# Shaping a minibinder against bacterial thiopurine S-methyltransferase

Target, a bacterial thiopurine S-methyltransferase: MDADFWLDRWREGRTHFHQTRVTPLLQKYWPTLDVPAGGQVLVPLAGKSLDMVWLAGQGLRVLGVELSQLAVEQFFDENDLRPEIHQSAQGRHYVAGNLELICGDVFALEDATLAACAGVYDRAALVALPEPMRKRYAREVYGRLGRGCRGILITLDYPQDQMEGPPFSVDDAEVQALYAGHTEARLIDRRDILDKEPKFNQRGVARLDTLVYRLERLG

Starting binder, 66 residues in three helices: MSEEEVYEALEKMFKSVLEKYDNLKEIFKIFEERAYEFIKENAPNLSEEEARDLIVEVIELMRLLR

Predicted starting complex, target first:
């Protein structure tokens, strides 16, 4: 395949690779949490997620955390937002109204920042991490969230031996083990999505479910 | 290399870095650097902006379902 063909296809398909809509499961279940108006909501490993825009539109103070400066800058450019930028020990802060992204490491967030969170939205964060890091992440990030912080966690459940991650399979048994002792994790939905996921379907994966949890930080 | 081959190579690279390192900040830094080098060698027609867009796209696809 020559270079001109590859470039033409990549350039033409570039807009089709980006997320174009807010996650329906977020929209369905977030209202059931009753997170207070004006509450701070953590979105770890946020990438360019349009879900942050939706959360901000619900009157929440969105705090996204993303390591890729490229993704952070693309997020603001693509949503026609002009952030004010400042630095802290936690990273580079991009602030536009009630939406803030820290370009930085979620593990490096300060105790006070995490303790101030009234909500958390985890999609594409926990499932992006290898197993040892998932254990650290649940302990070190979720274990420091404010008492009574409520959230939505979305994971995947598939036979890990049939498909490599990321995204990894994080089934209910693992979710319960990760959050035991500090966060209640209640499974509130399970959807068979195998037919909707060509990457998994074409590999012959026997099943692929998305799991939705309501979380509450204990204490 | 074909579009599929480039994406497969970058996916394998991300998986390899993710498995080798246990610091999230280092993982992203190392992947970005190696991905830029790979793209310069195997898709030299891409501008700097296009290469960066491709890197972000791979990171997003490895973490998210559409």

The target offers nonpolar surface at Leu67, Phe107 and Met133, at Leu70 and Ala71, and around Pro130, Pro166 and Phe168, with charged residues such as Glu66 and Asp105 nearby. The starting binder also meets the target's N-terminal segment, including Trp6, Trp10 and Arg14. All structures and outcomes here are computed, so they are plausible predictions that no measurement has checked. Replacements always refer to the binder.

## 1. Lys25→Arg/Arg52→Leu

Lys25, on the binder's second helix, touches target Leu67 and Asp105, with a backbone hydrogen bond to the latter. Arg52, on the third helix, lies against target Leu70. The mutant ranks level with the start, which remains the running best. Arg25 keeps only Leu67, and Leu52 still meets Leu70, suggesting that this contact needs no charge.

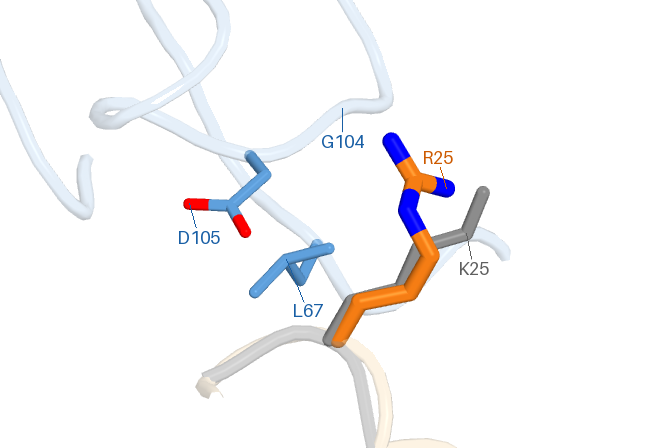
Lys25→Arg beside target Leu67 and Asp105, with the old side chain gray, the new one orange and target residues blue. Each close-up shows one of several predicted models, with close polar atoms joined by dashes; only those that persist from model to model count as bonds in the text.

## 2. Ser2→Val/Glu3→Tyr

At the binder's N-terminus, Ser2 grazes target Trp6 and Glu3 rests against it. The modelled interaction is essentially unchanged, and neither replacement is kept. Val2 now sits on Trp6 and Tyr3 spans Trp6 and Trp10, but extra nonpolar contact here apparently buys little.

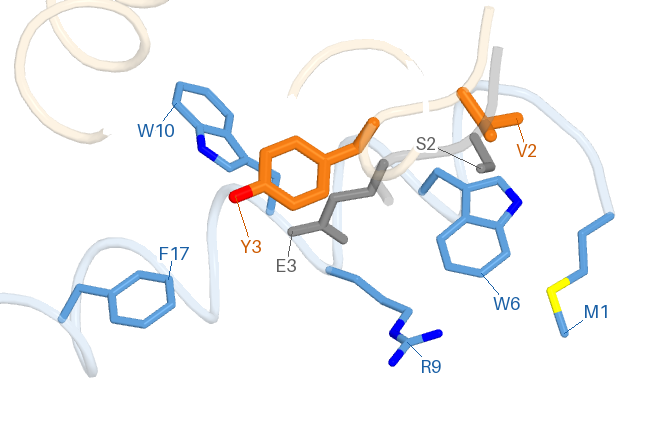
Ser2→Val and Glu3→Tyr near target Trp6, Arg9 and Trp10.

## 3. Leu18→Val/Arg52→Met

Leu18, on the first helix, contacts target Pro130, Pro166 and Phe168, while Arg52 contacts Leu70. The pair is predicted to be tolerated, without displacing the running best. Both new residues keep the same partners, probably because they still present aliphatic carbon to nonpolar surfaces.

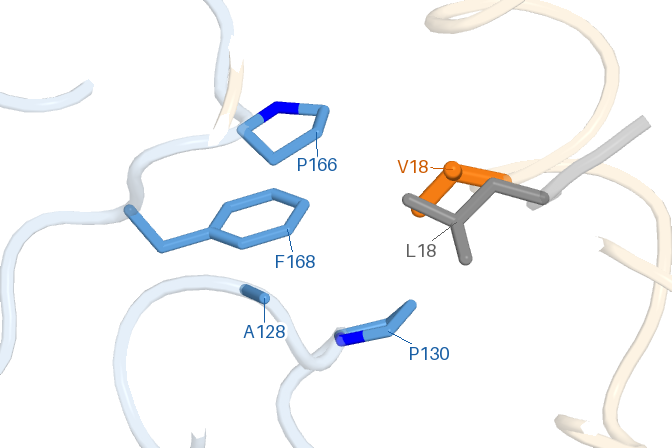
Leu18→Val among target Pro130, Pro166 and Phe168.

## 4. Lys25→Ala/Asp53→Lys

Lys25 lies by target Leu67 and Asp105. Asp53, on the third helix, touches target Trp10, forms a salt bridge with Arg14 and hydrogen-bonds to Gln74. This mutant ranks higher and becomes the running best, carrying both replacements forward.

Ala25 stays against Asp105, while Lys53 only brushes Gln74. Binder Ile55 gains target Leu70, Val56 gains Lys48, and Arg63 gains Ala124. Releasing the target's N-terminal segment may let the third helix settle more snugly, though neither replacement can be credited alone.

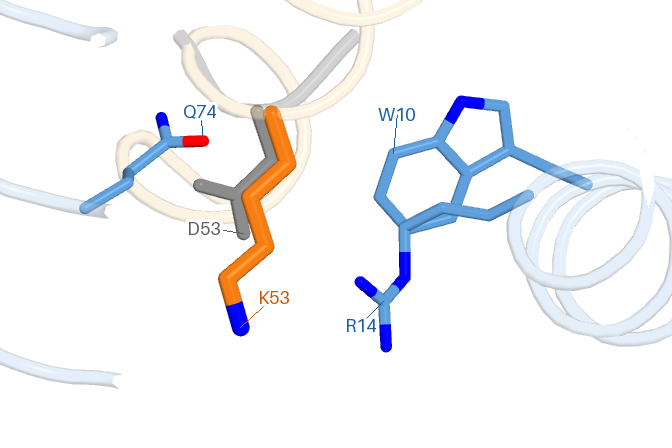
Asp53→Lys with target Trp10, Arg14 and Gln74.

## 5. Leu61→Trp/Arg66→His

Leu61, late in the third helix, touches target Phe17, and the terminal Arg66 skims Arg123, Lys196 and Glu197. The computed ranking hardly moves, so the running best stands. Trp61 adds target Pro167, Lys199 and Phe200, and His66 hydrogen-bonds to Glu197. The contacts do not explain why this brings no gain.

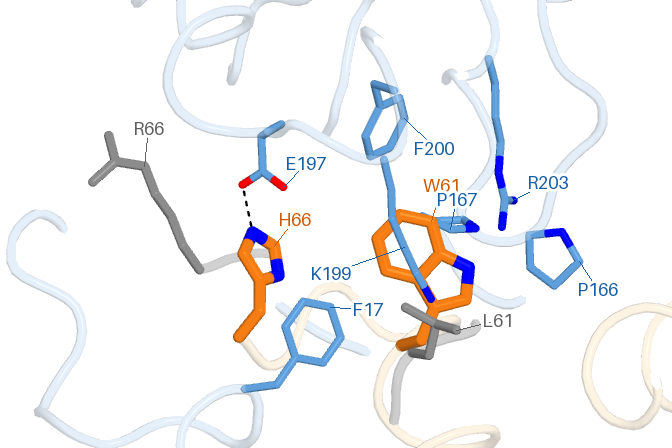
Leu61→Trp and Arg66→His near target Phe17, Pro167, Glu197, Lys199 and Phe200.

## 6. Arg52→Ala/Leu61→Trp

Arg52 rests on target Leu70, and Leu61 on Phe17. In silico the mutant performs on a par with the running best and is set aside. Ala52 retains Leu70 and makes a backbone hydrogen bond to Gln74, while Trp61 touches Phe17 and Lys199. With leucine, methionine and alanine all accepted, position 52 seems undemanding.

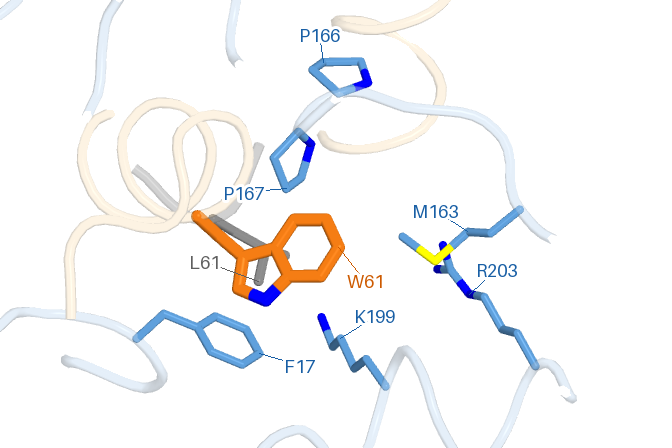
Leu61→Trp near target Phe17, Pro167 and Lys199.

## 7. Leu24→Lys/Leu64→Val

Leu24, on the second helix, nestles among target Leu45, Leu67, Phe107, Leu129 and Met133. Leu64, in the tail, has only a glancing contact with target Pro167. The modelled interaction gets much weaker, and the mutant is dropped.

Lys24 retains just a trace of contact with Leu67, while Val64 meets Arg123 and Ala124. Binder Phe14 and Leu18 lose Pro166 and Phe168, respectively. The likeliest cause is that a charged amine cannot occupy the hydrophobic pocket that leucine fills.

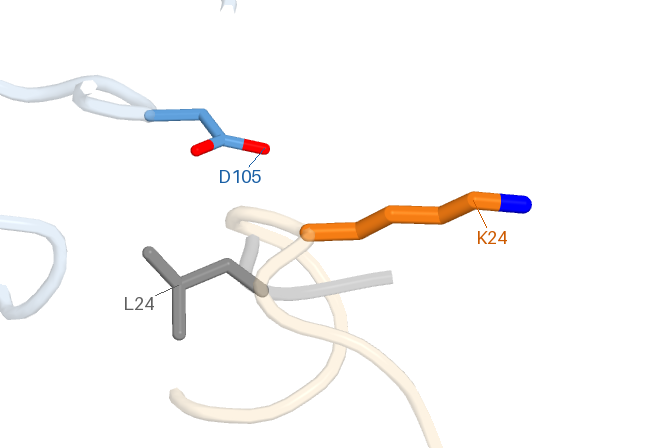
Leu24→Lys near target Asp105, with the earlier binder superposed on the mutant.

## 8. Val56→Trp/Arg63→Leu

Val56, on the third helix, fits among target Lys48, Leu70, Ala71 and Gln74. Arg63, further along, forms a salt bridge with target Glu66, hydrogen-bonds to the Leu45 backbone and touches Ala124 and Ala128. The combination is computed to be strongly unfavorable and is discarded.

Trp56 touches only Ser68, as though too large for the valine's niche. Leu63 meets Ala128 and Pro166 but cannot supply the polar bonds. Either change could account for the loss.

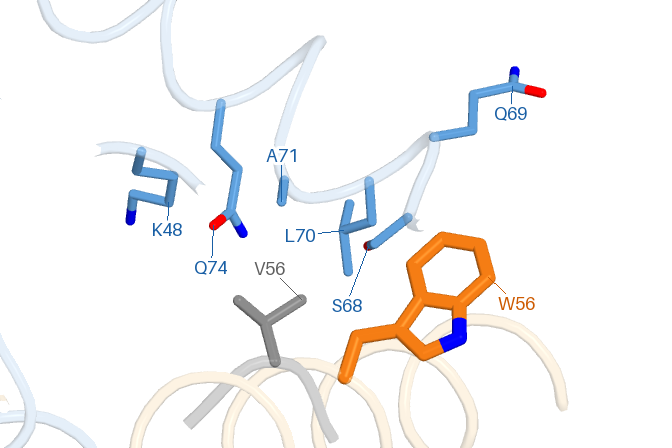
Val56→Trp with target Lys48, Ser68, Leu70, Ala71 and Gln74.

## 9. Leu18→His/Lys53→Phe

Leu18 covers target Pro130, Pro166 and Phe168, whereas Lys53 just reaches Gln74. The mutant underperforms the running best in silico. His18 keeps the prolines but loses Phe168, and Phe53 meets target Leu7 and Gln74. A polar ring may suit the proline-rich patch less well than leucine or valine, although Phe53 could also contribute.

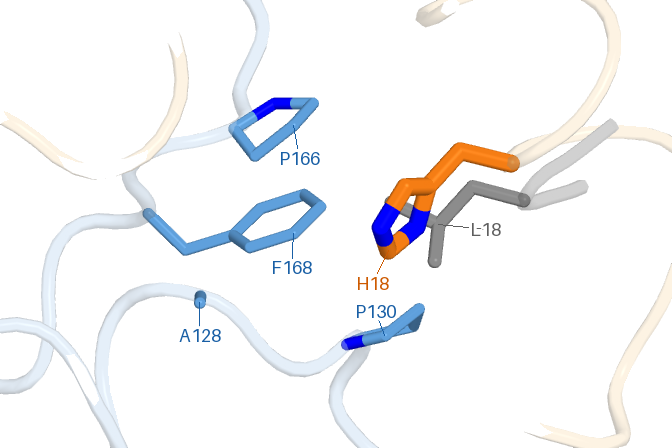
Leu18→His among target Pro130, Pro166 and Phe168.

## 10. Glu50→Met/Val56→Ile

Glu50, on the third helix, pairs with target Arg11, and Val56 occupies its niche between Lys48, Leu70, Ala71 and Gln74. These replacements are predicted to be severely damaging and are not kept.

Met50 finds no lasting partner, Ile56 holds only Leu70, and binder Ile55 loses that same leucine. As with tryptophan, a larger residue at 56 sheds contacts, which suggests a tight size limit. The lost salt bridge may matter too.

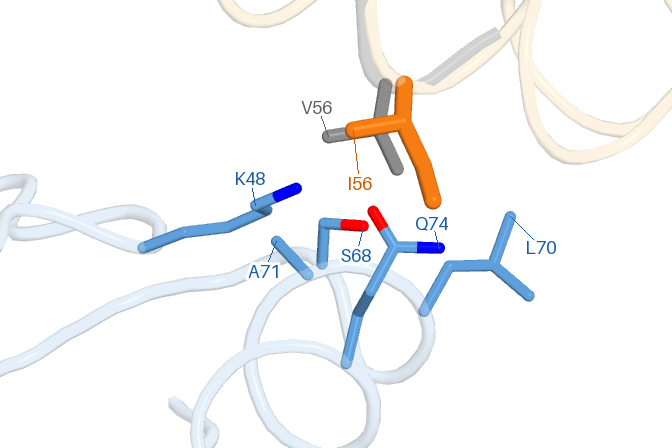
Val56→Ile with target Lys48, Leu70, Ala71 and Gln74.

## 11. Lys53→Tyr/Ile55→Tyr

Lys53 lightly touches target Gln74, and Ile55 leans on Leu70. The mutant ranks lower, leaving the running best in place. Tyr53 reaches Trp10, Arg14 and Gln74, and Tyr55 keeps Leu70, but binder Phe28 and Glu32 lose target Ser68. The added bulk may nudge the neighboring helix away. Both mutants with an aromatic at 53 show that Phe28 loss, though neither isolates the cause.

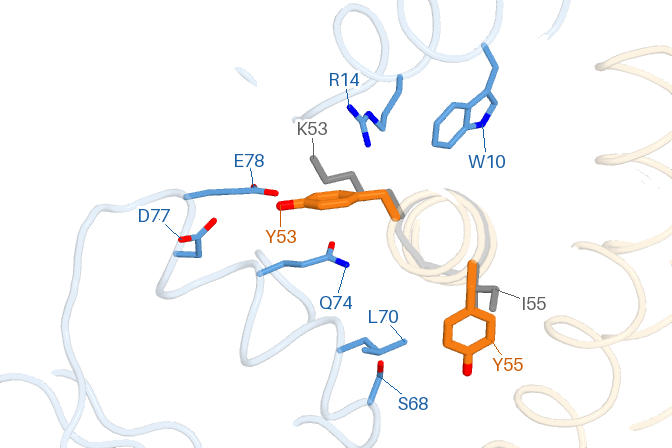
Lys53→Tyr and Ile55→Tyr near target Trp10, Arg14, Leu70 and Gln74.

## 12. Glu3→Val/Leu54→Phe

Glu3 touches target Trp6 and forms a salt bridge with Arg9. Leu54, on the third helix, contacts target Trp10. Here the modelled interaction gets weaker, and neither change is retained.

Val3 keeps only Trp6, while Phe54 meets both tryptophans. Binder Leu46 and Glu57 also gain Trp10, but Phe28 loses Ser68 and Ile55 loses Leu70. Contact with the N-terminal segment may come at the expense of fit elsewhere, compounding the missing salt bridge.

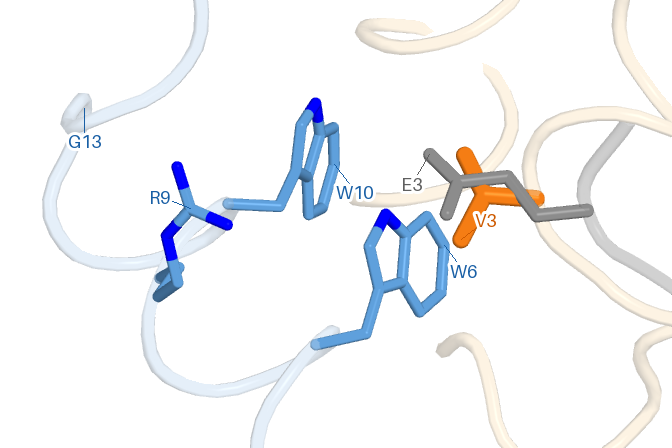
Glu3→Val near target Trp6, Arg9 and Trp10.

## 13. Phe14→Val/Arg63→Tyr

Phe14, on the first helix, lies against target Pro166, and Arg63 bonds to Glu66 and the Leu45 backbone. The mutant ranks far lower and is abandoned. It cannot be placed reliably on the target, so its contacts are unknown. Tyrosine cannot reproduce the salt bridge and valine offers proline less surface, so both may contribute.

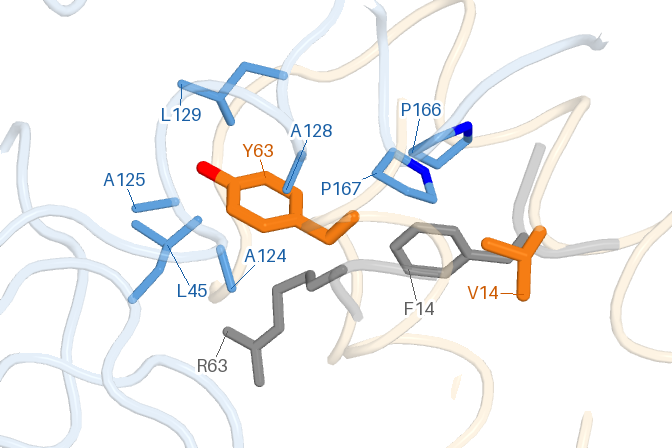
Phe14→Val and Arg63→Tyr, overlaid on the earlier design's pose, near target Leu45, Ala124, Ala128 and Pro166.

## 14. Phe28→Tyr/Leu54→Ile

Phe28, on the second helix, touches target Leu67 and Ser68, and Leu54 touches Trp10. The pair is predicted to be advantageous, and this mutant becomes the running best.

Tyr28 keeps Leu67 but not Ser68, Ile54 has no persistent target contact, and binder Arg63 adds contact with the side of Leu45. Letting go of Trp10 may help, consistent with the Phe54 mutant, but these contacts neither fully explain the gain nor assign it to one replacement.

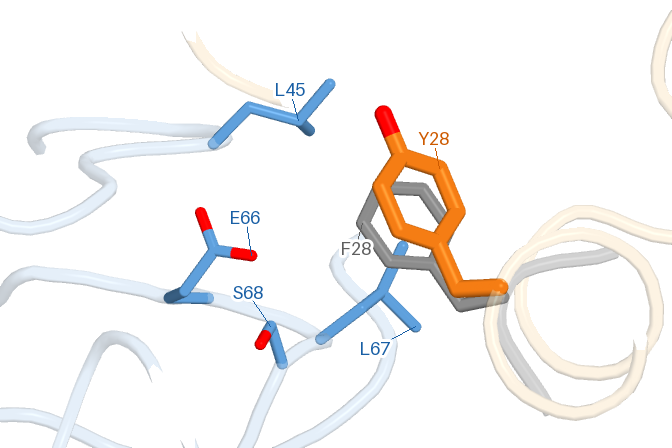
Phe28→Tyr beside target Leu45, Glu66, Leu67 and Ser68.

## 15. Tyr28→His/Arg63→Lys

Tyr28 rests on target Leu67. Arg63 bonds to Glu66 and the Leu45 backbone while touching Leu45, Ala124 and Ala128. The mutant is computed to be unfavorable, so both original residues stay.

His28 still meets Leu67, and Lys63 preserves the polar bonds but loses the nonpolar contact with Leu45. Binder Glu60 now approaches the like-charged target Glu66. Charge alone may not replace arginine's broad guanidinium, though the smaller, more polar ring at 28 could equally be responsible.

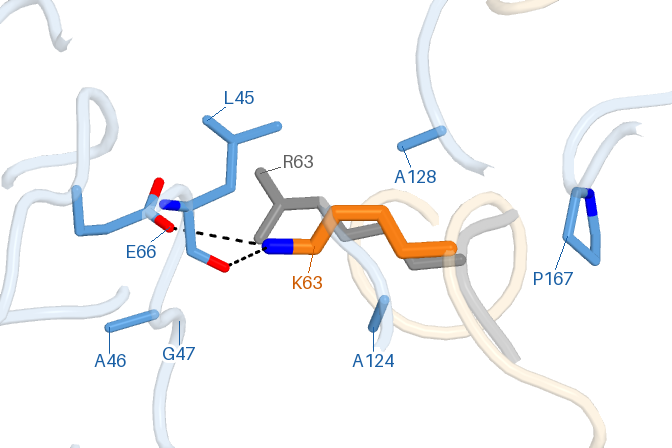
Arg63→Lys with target Leu45, Glu66, Ala124 and Ala128.

## 16. Tyr7→Glu/Ala25→Gly

Tyr7, on the first helix, has no stable partner in the running best, and Ala25 touches target Asp105. The predicted effect is neutral, and the running best is unchanged. Glu7 also stays clear of the target, while Gly25 makes a backbone hydrogen bond to Asp105, suggesting that this spot needs little side chain.

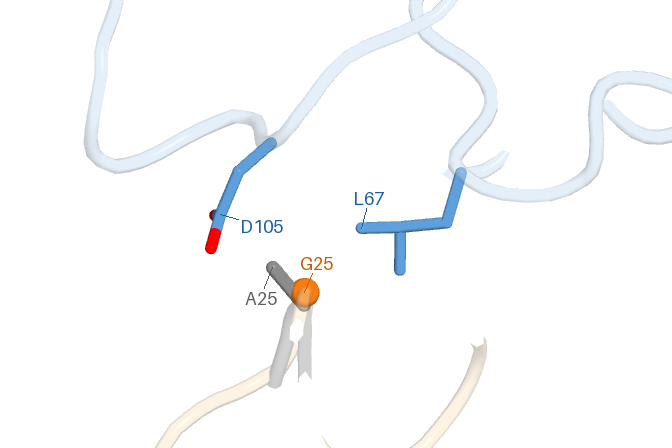
Ala25→Gly beside target Leu67 and Asp105.

## What the target wants

The overall best is mutant 14, which carries Lys25→Ala/Phe28→Tyr/Asp53→Lys/Leu54→Ile and ranks above the start with a confidently predicted interface.

Final sequence: MSEEEVYEALEKMFKSVLEKYDNLAEIYKIFEERAYEFIKENAPNLSEEEARKIIVEVIELMRLLR

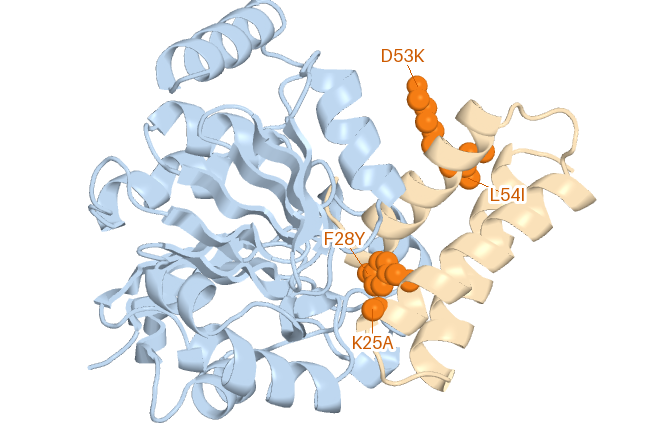
The final complex, with the target pale blue, the binder pale orange and side chains that differ from the start as orange spheres.

With the caveat that every replacement came paired, the predictions favor leucine at binder position 24 for the pocket around target Leu67, Phe107 and Met133. They favor valine at 56 against Leu70 and Ala71, and arginine at 63 to engage Glu66 and the Leu45 backbone. The target's Pro166 patch appears to prefer Phe14 and an aliphatic residue at 18, while Tyr28 suits Leu67. Position 52 is permissive, and 25 can be very small.

The predictions argue against charge at 24, anything larger than valine at 56, replacing Arg63, histidine at 18 or 28, and aromatics at 53 or 54. Extra contact with the target's N-terminal tryptophans brings no computed benefit, and the final design makes no steady contact with that segment.